The target is a KTSC domain-containing protein from Alphaproteobacteria, possibly a single domain of it.

Target sequence: MPSSVIRFVRYAPATRELKVTFVSGRLYVYEDVPPEVAAAFKAARSKGTFFNQEIRDRYVYRDITHEYAG

Starting antibody Fv, with heavy and light chains each numbered sequentially: VH: QVQLVQSGAEVKKPGSSVKVSCKASGYTFTSYSIHWVRQAPGQGLEWMGVIYLLSGLADYNQRFKGRVTITADESTSTAYMELSSLRSEDTAVYYCARELGYDSPLDYWGQGTLVTVSS VL: DIVMTQTPLSLSVTPGQPASISCRSSRSVLSGYGNTSLHWYLQKPGQSPQLLIYKISNRFIGVPDRFSGSGSGTDFTLKISRVEAEDVGVYYCSQKLAAKYTFGQGTKLEIK

Every structure and effect described here is predicted, and none rests on a binding measurement.

Trial 1 is light A98→L, in CDR-L3, where the alanine only grazes target D57 and R58. Predicted binding moves upward, and the mutation enters the baseline. The leucine rests against target Y59 and V60, and the backbones of light L98 and A99 gain hydrogen bonds to target D57, although heavy Y102 loses its backbone bond to target N52. The longer hydrophobic side chain probably covers loop surface that alanine cannot reach.

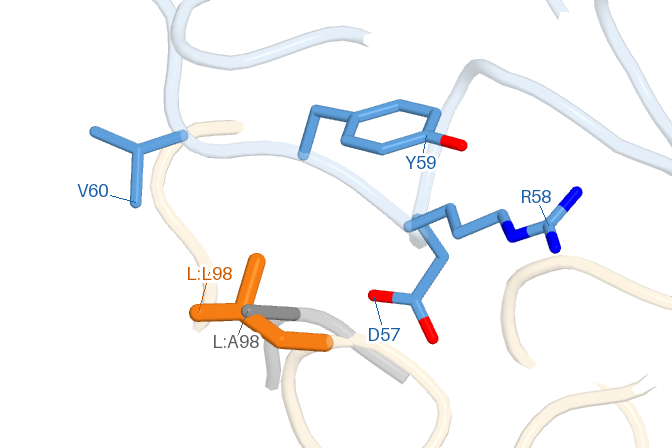
Light A98→L beside target D57, R58, Y59 and V60, with the old side chain gray, the new one orange and target residues blue. The close-ups each come from a single predicted structure, whose polar contacts are dashed; the description keeps to bonds found in a majority of the models.

Trial 2 is light G32→Q, in CDR-L1. The glycine hydrogen-bonds to target Y61 through its backbone. Judged against the baseline, the variant's predicted hold is much firmer, and Q32 is carried forward. Glutamine lies against Y61 and hydrogen-bonds to its backbone, while light Y33 and L98 each give up a backbone bond. The gain likely comes from having a side chain that can both cover this strand residue and pair with its main chain.

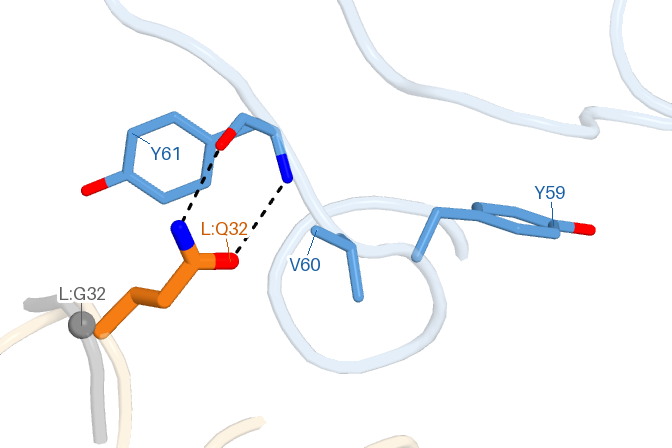
Light G32→Q with target Y59, V60 and Y61.

Trial 3 is heavy S31→D, in CDR-H1, where the serine has only marginal contact with target Q53. The variant is likely a looser binder than the baseline, so serine stays. The aspartate's backbone hydrogen-bonds to Q53, and the contacts do not explain the decline. One possibility is the cost of bringing an unpaired charge to the edge of the interface.

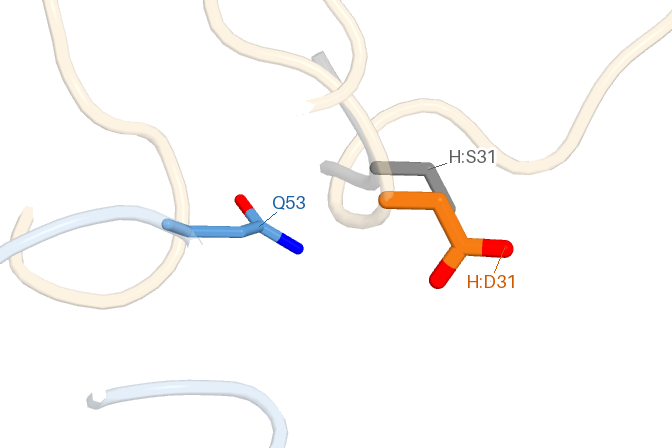
Heavy S31→D next to target Q53.

Trial 4 is heavy Y102→F, in CDR-H3. The tyrosine leans on target R56. Predicted binding shows no clear move in either direction, and the baseline is unchanged. Phenylalanine keeps the R56 contact and makes a backbone-to-backbone hydrogen bond with target N52. The tyrosine hydroxyl appears to contribute little.

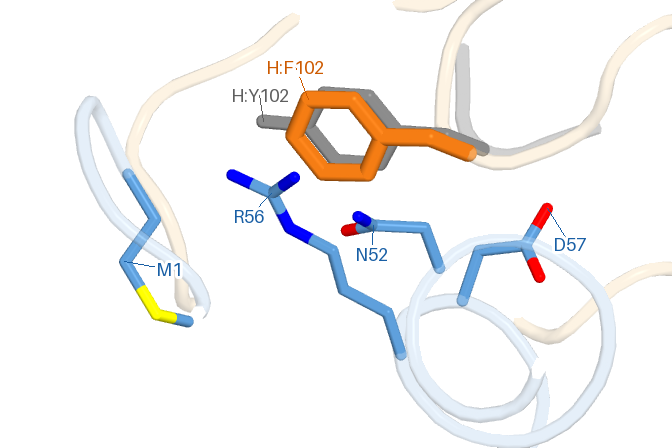
Heavy Y102→F among target M1, N52, R56 and D57.

Trial 5 is heavy D59→G, in CDR-H2, where the aspartate forms a salt bridge with target R58. The modelled hold is looser than the baseline's, and the mutation is dropped. Glycine scarcely reaches R58. Heavy Y52 picks up contact with target Q53, but heavy L54 loses its backbone bond to target E54. The missing charge pair is the likely cause, though glycine's flexibility could also contribute.

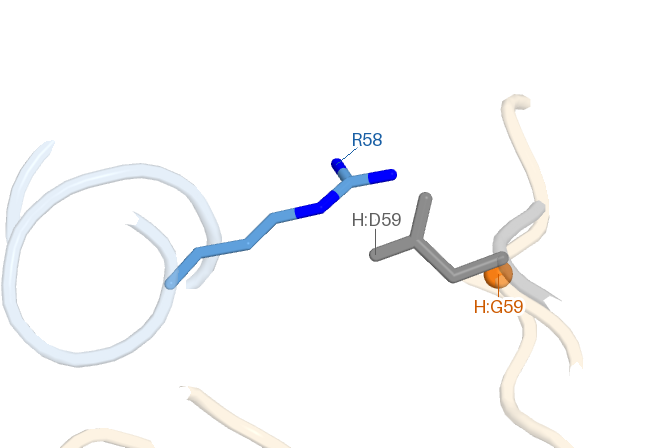
Heavy D59→G opposite target R58.

Trial 6 is heavy D59→A, replacing the same partner of target R58. This variant too is expected to bind less tightly, so aspartate remains. Alanine makes little contact with R58, the shifts at heavy Y52 and L54 recur, and heavy Y102 gains a backbone bond to target N52. Since alanine lacks glycine's unusual flexibility, the shared decline points to the loss of the carboxylate.

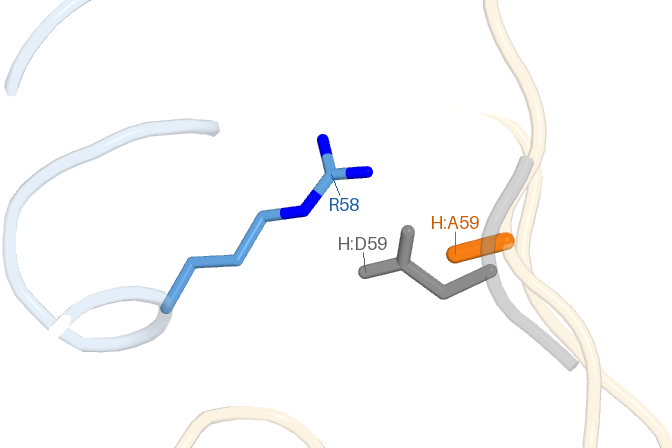
Heavy D59→A opposite target R58.

Trial 7 is heavy Y102→Q, which removes the ring lying against target R56. The computed direction is flat, and tyrosine is retained. Glutamine hydrogen-bonds to both the side chain and backbone of target N52 and touches N52, R56 and D57, while light K96 loses its salt bridge to target D57. These changes may offset each other, or the position may simply accept polar and aromatic side chains alike.

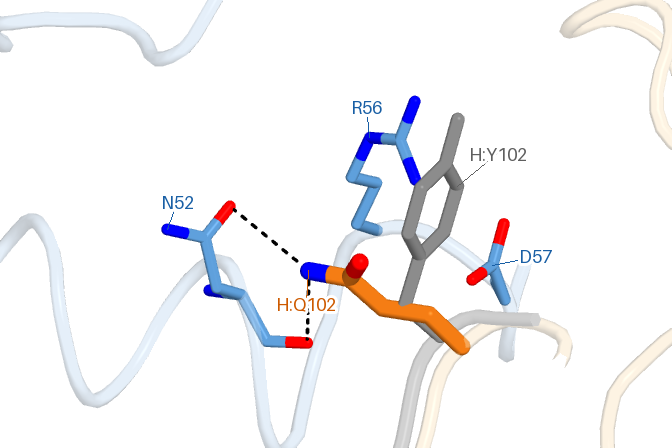
Heavy Y102→Q with target N52, R56 and D57.

Trial 8 is light L98→M. The leucine sits against target Y59 and V60 and shares a backbone hydrogen bond with target D57. Relative to the baseline, the predicted grip loosens, and leucine stays. Methionine still reaches Y59 and V60, but the backbone bond is gone. Hydrophobic reach alone seems insufficient: the branched, less flexible leucine may seat the loop better.

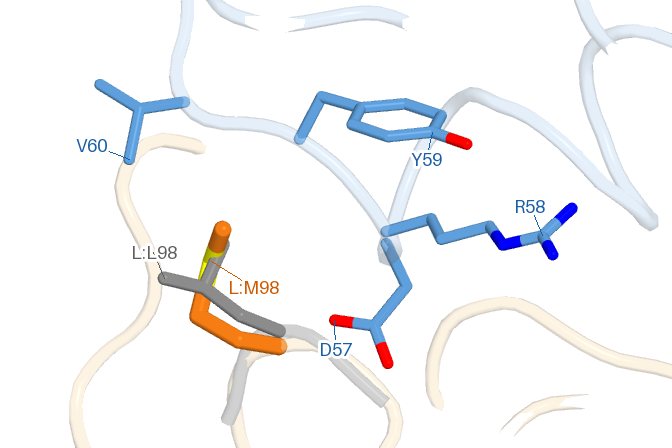
Light L98→M along target D57, R58, Y59 and V60.

Trial 9 combines heavy S55→Y and light L98→V. The serine, in CDR-H2, touches target F50 and hydrogen-bonds to target E54 through both side chain and backbone. The leucine covers target Y59 and V60 and bonds to the backbone of D57. The variant is likely a far looser binder, and neither mutation is kept. The complex cannot be modelled reliably, so its contacts are unknown. Tyrosine may crowd the target helix and valine may be too short for the target loop, but this trial cannot separate the two.

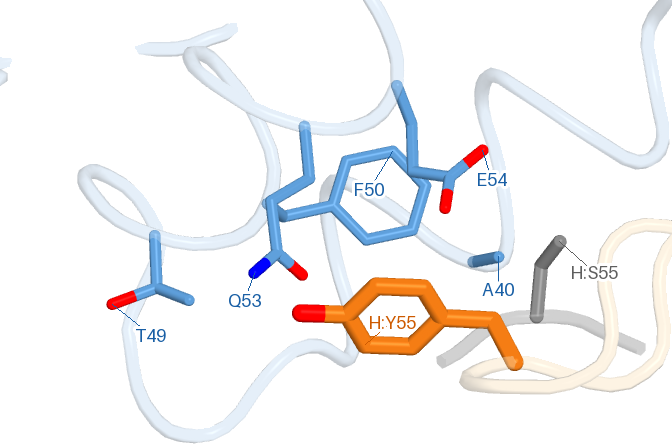
Heavy S55→Y with target A40, T49, F50, Q53 and E54.

Trial 10 is heavy S55→I alone, again replacing the hydroxyl that bonds to target E54 beside F50. Predicted binding moves sharply downward, and the baseline stands. Once more, no dependable binding arrangement emerges. Isoleucine is bulkier than serine and has no side-chain donor for the glutamate. Together with the tyrosine variant, this suggests a tight site that needs a small polar residue.

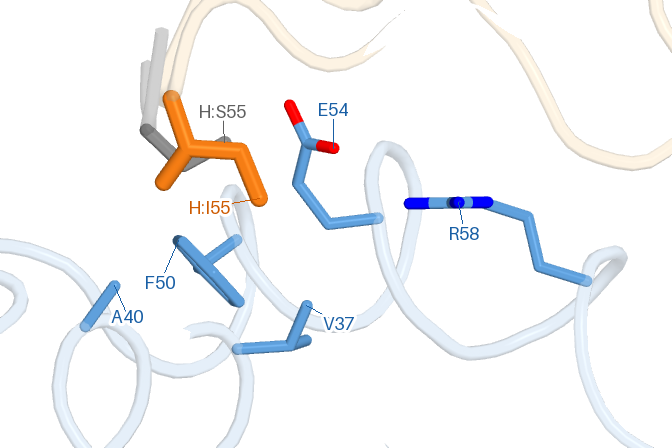
Heavy S55→I amid target V37, A40, F50, E54 and R58.

Trial 11 is light Y33→F, in CDR-L1. The tyrosine nestles against target M1, R56 and Y61 and hydrogen-bonds to target Y30 and the backbone of R56. Its replacement has a weaker predicted hold than the baseline and is set aside. Phenylalanine stays against R56 and Y61 but loses the hydrogen bonds and the M1 contact, and the salt bridge from light K96 to target D57 also lapses. Unlike the hydroxyl of heavy Y102, this one appears to anchor its ring to the target.

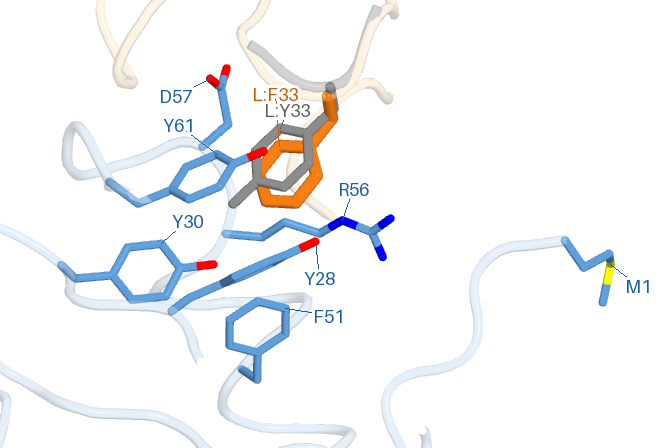
Light Y33→F surrounded by target M1, Y28, Y30, F51, R56, D57 and Y61.

Trial 12 is heavy L54→F, in CDR-H2. The leucine fits against target T49, F50 and Q53, and its backbone bonds to target E54. The variant is expected to bind more loosely and is not adopted. Phenylalanine keeps T49 and F50 but reaches toward target R45 and S46, giving up Q53 and the E54 bond. Heavy L57 loses touch with target E36, while heavy D59 adds contact with target R58. The ring is probably too large for the leucine's place on the helix and shifts the binder loop.

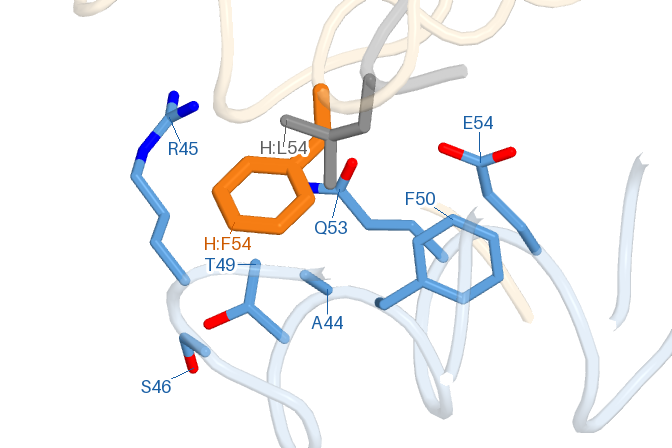
Heavy L54→F near target A44, R45, S46, T49, F50, Q53 and E54.

Trial 13 combines heavy Y32→N and heavy L54→I. The tyrosine, in CDR-H1, only brushes target Q53, while the leucine contacts target T49, F50 and Q53 and bonds to E54 through its backbone. The predicted direction is upward, and both mutations join the baseline. Asparagine is as peripheral as the tyrosine was, isoleucine preserves the leucine's contacts, and light K96 loses its salt bridge to target D57. These contacts do not account for the gain. A subtler improvement in fit or loop shape is possible, but neither mutation can be credited alone.

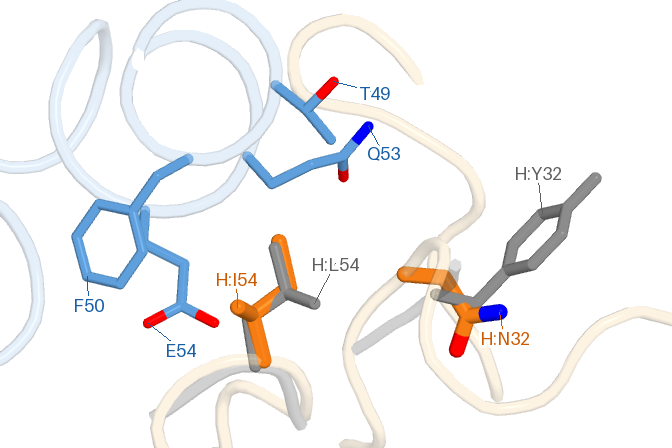
Heavy L54→I and Y32→N with target T49, F50, Q53 and E54.

Trial 14 combines heavy L57→M and heavy D59→N, both in CDR-H2. The leucine lies against target E36 and V37, and the aspartate pairs with target R58. Against the baseline, the modelled hold is far looser, and both mutations are discarded. Methionine keeps the leucine's contacts, but asparagine hardly engages R58. Light K96 recovers its salt bridge to target D57, and heavy D103 makes a backbone bond to that same residue, bringing two negative charges close. Losing the R58 salt bridge fits the glycine and alanine results, although the methionine or the charge repulsion may add to this larger drop.

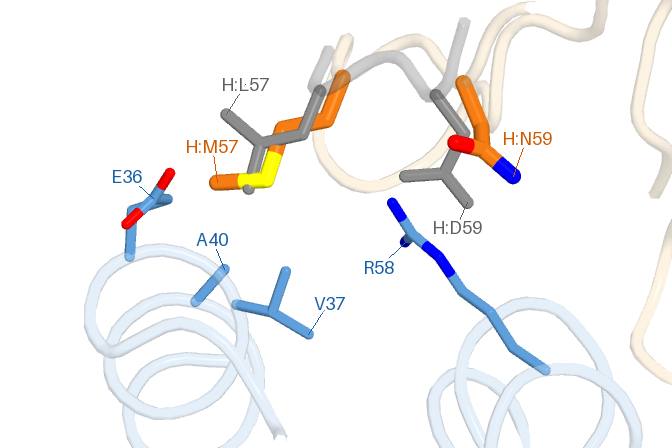
Heavy L57→M and D59→N with target E36, V37, A40 and R58.

Trial 15 revisits heavy Y102→F on the updated baseline, where the tyrosine contacts target N52, R56 and D57. The variant is likely on par with the baseline, which keeps its tyrosine. Phenylalanine retains N52 and R56, and heavy D103 gains a backbone bond to target D57. The hydroxyl again seems dispensable.

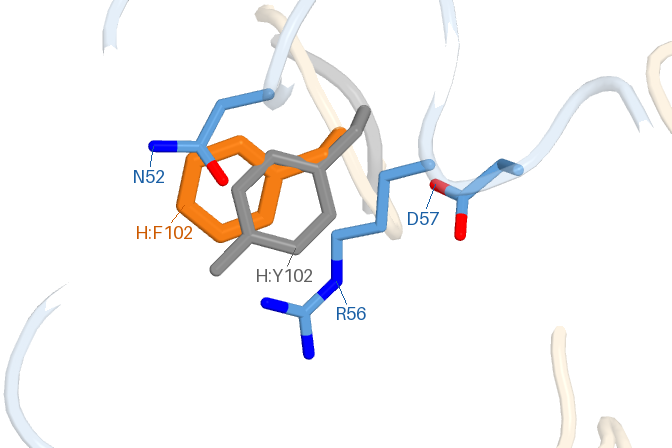
Heavy Y102→F beside target N52, R56 and D57.

Trial 16 combines heavy Y52→I and light Y33→F. The heavy tyrosine, in CDR-H2, rests against target E54 and R58. The light tyrosine touches target M1, R56 and Y61 and bonds to Y30 and the backbone of R56. Predicted binding falls steeply, and neither mutation goes forward. The modelled complex is too uncertain for contacts to be assigned. Light Y33→F alone gave a milder decline on an earlier baseline, so removing the heavy Y52 ring probably adds to the loss, though that mutation is not tested alone.

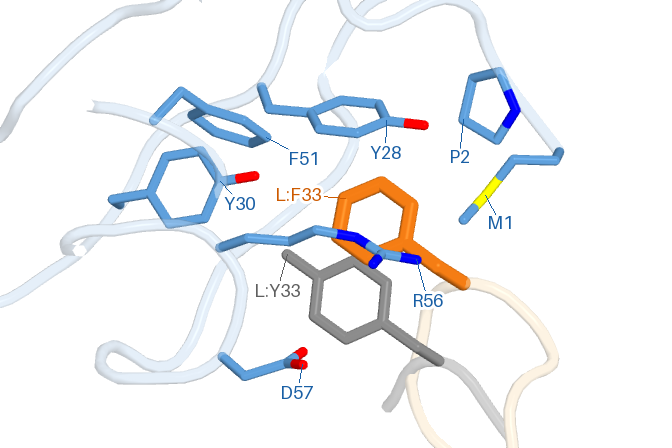
Light Y33→F with target M1, P2, Y28, Y30, F51, R56 and D57.

Trial 17 is heavy E99→K, a charge reversal at a CDR-H3 position with no persistent target contact. The predicted hold is neither firmer nor looser, and glutamate stays. Lysine also remains clear of the target. Heavy I54 adds contact with target E54 and the salt bridge from light K96 to target D57 returns, without evident benefit. The charge at this position is probably too remote to matter.

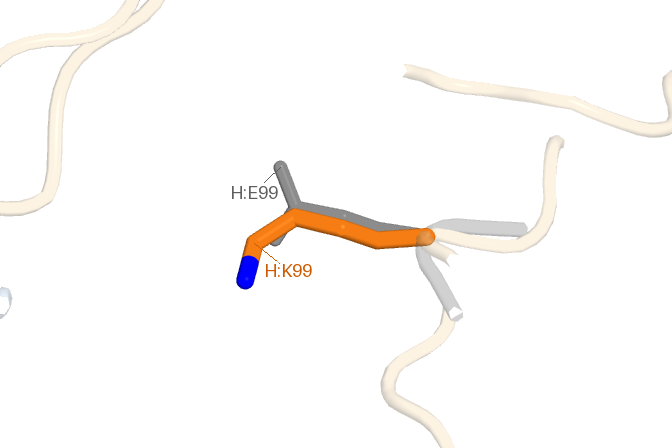
Heavy E99→K, with no target residue near enough to draw.

Trial 18 is light L30→V, in CDR-L1, where the leucine makes no lasting contact with the target. Expected binding is about level with the baseline, and the mutation is not kept. Valine does not engage the target either. Heavy D103 comes close to the like-charged target D57, and light Y33 loses contact with target M1. A conservative change away from the binding surface appears to be tolerated.

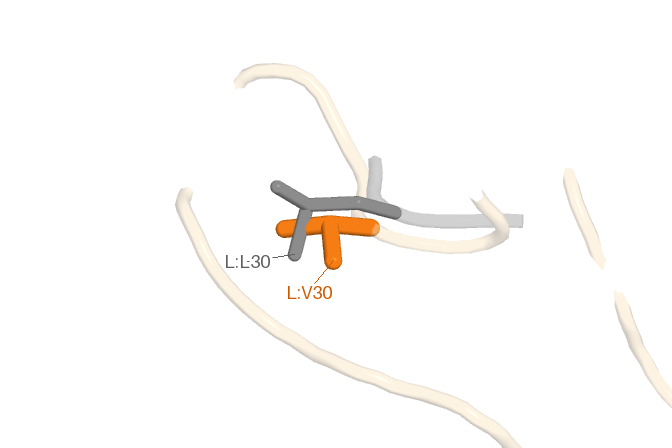
Light L30→V, with no target residue within drawing range.

The best design overall is the baseline set in trial 13, carrying light A98→L, light G32→Q, heavy Y32→N and heavy L54→I. It is predicted to bind far better than the starting antibody, and its interface is modelled with confidence.

Final sequence: VH: QVQLVQSGAEVKKPGSSVKVSCKASGYTFTSNSIHWVRQAPGQGLEWMGVIYLISGLADYNQRFKGRVTITADESTSTAYMELSSLRSEDTAVYYCARELGYDSPLDYWGQGTLVTVSS VL: DIVMTQTPLSLSVTPGQPASISCRSSRSVLSQYGNTSLHWYLQKPGQSPQLLIYKISNRFIGVPDRFSGSGSGTDFTLKISRVEAEDVGVYYCSQKLLAKYTFGQGTKLEIK

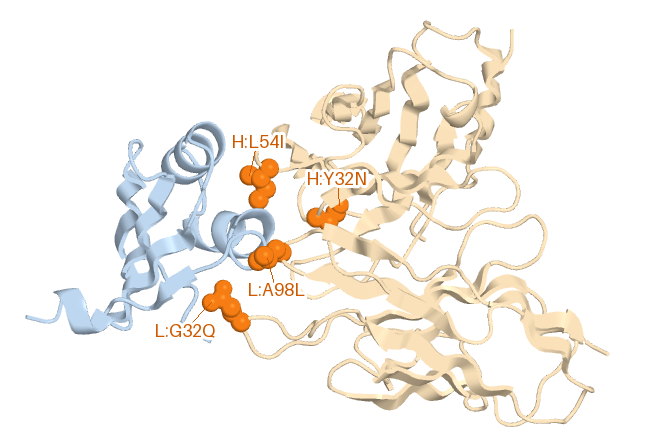
The whole final complex, with the target pale blue, the binder pale orange and side chains that differ from the start as orange spheres.

The predictions favor a binder that spans the target's T49–E54 helix, the following R56–V60 loop and the strand residue Y61. On the heavy chain, they favor a branched aliphatic residue at 54 against target T49, F50 and Q53, a small serine at 55 bonding to target E54, and an aspartate at 59 pairing with target R58. Heavy Y52, against target E54 and R58, and heavy L57, against target E36 and V37, look worth preserving, though each was changed only alongside another mutation.

On the light chain, they favor glutamine at 32 to engage target Y61, tyrosine at 33 with its hydroxyl bonding to target Y30 and the R56 backbone, and leucine at 98 along target R58, Y59 and V60. Beside it, light A99 supplies a backbone bond to target D57.

Heavy 102 accepts tyrosine, phenylalanine or glutamine, and the mutations at heavy 99 and light 30 make little predicted difference. The salt bridge from light K96 to target D57 comes and goes without tracking the outcome. The predictions disfavor bulk at heavy 55, phenylalanine at heavy 54 or light 33, a neutral residue at heavy 59, aspartate at heavy 31 and methionine at light 98.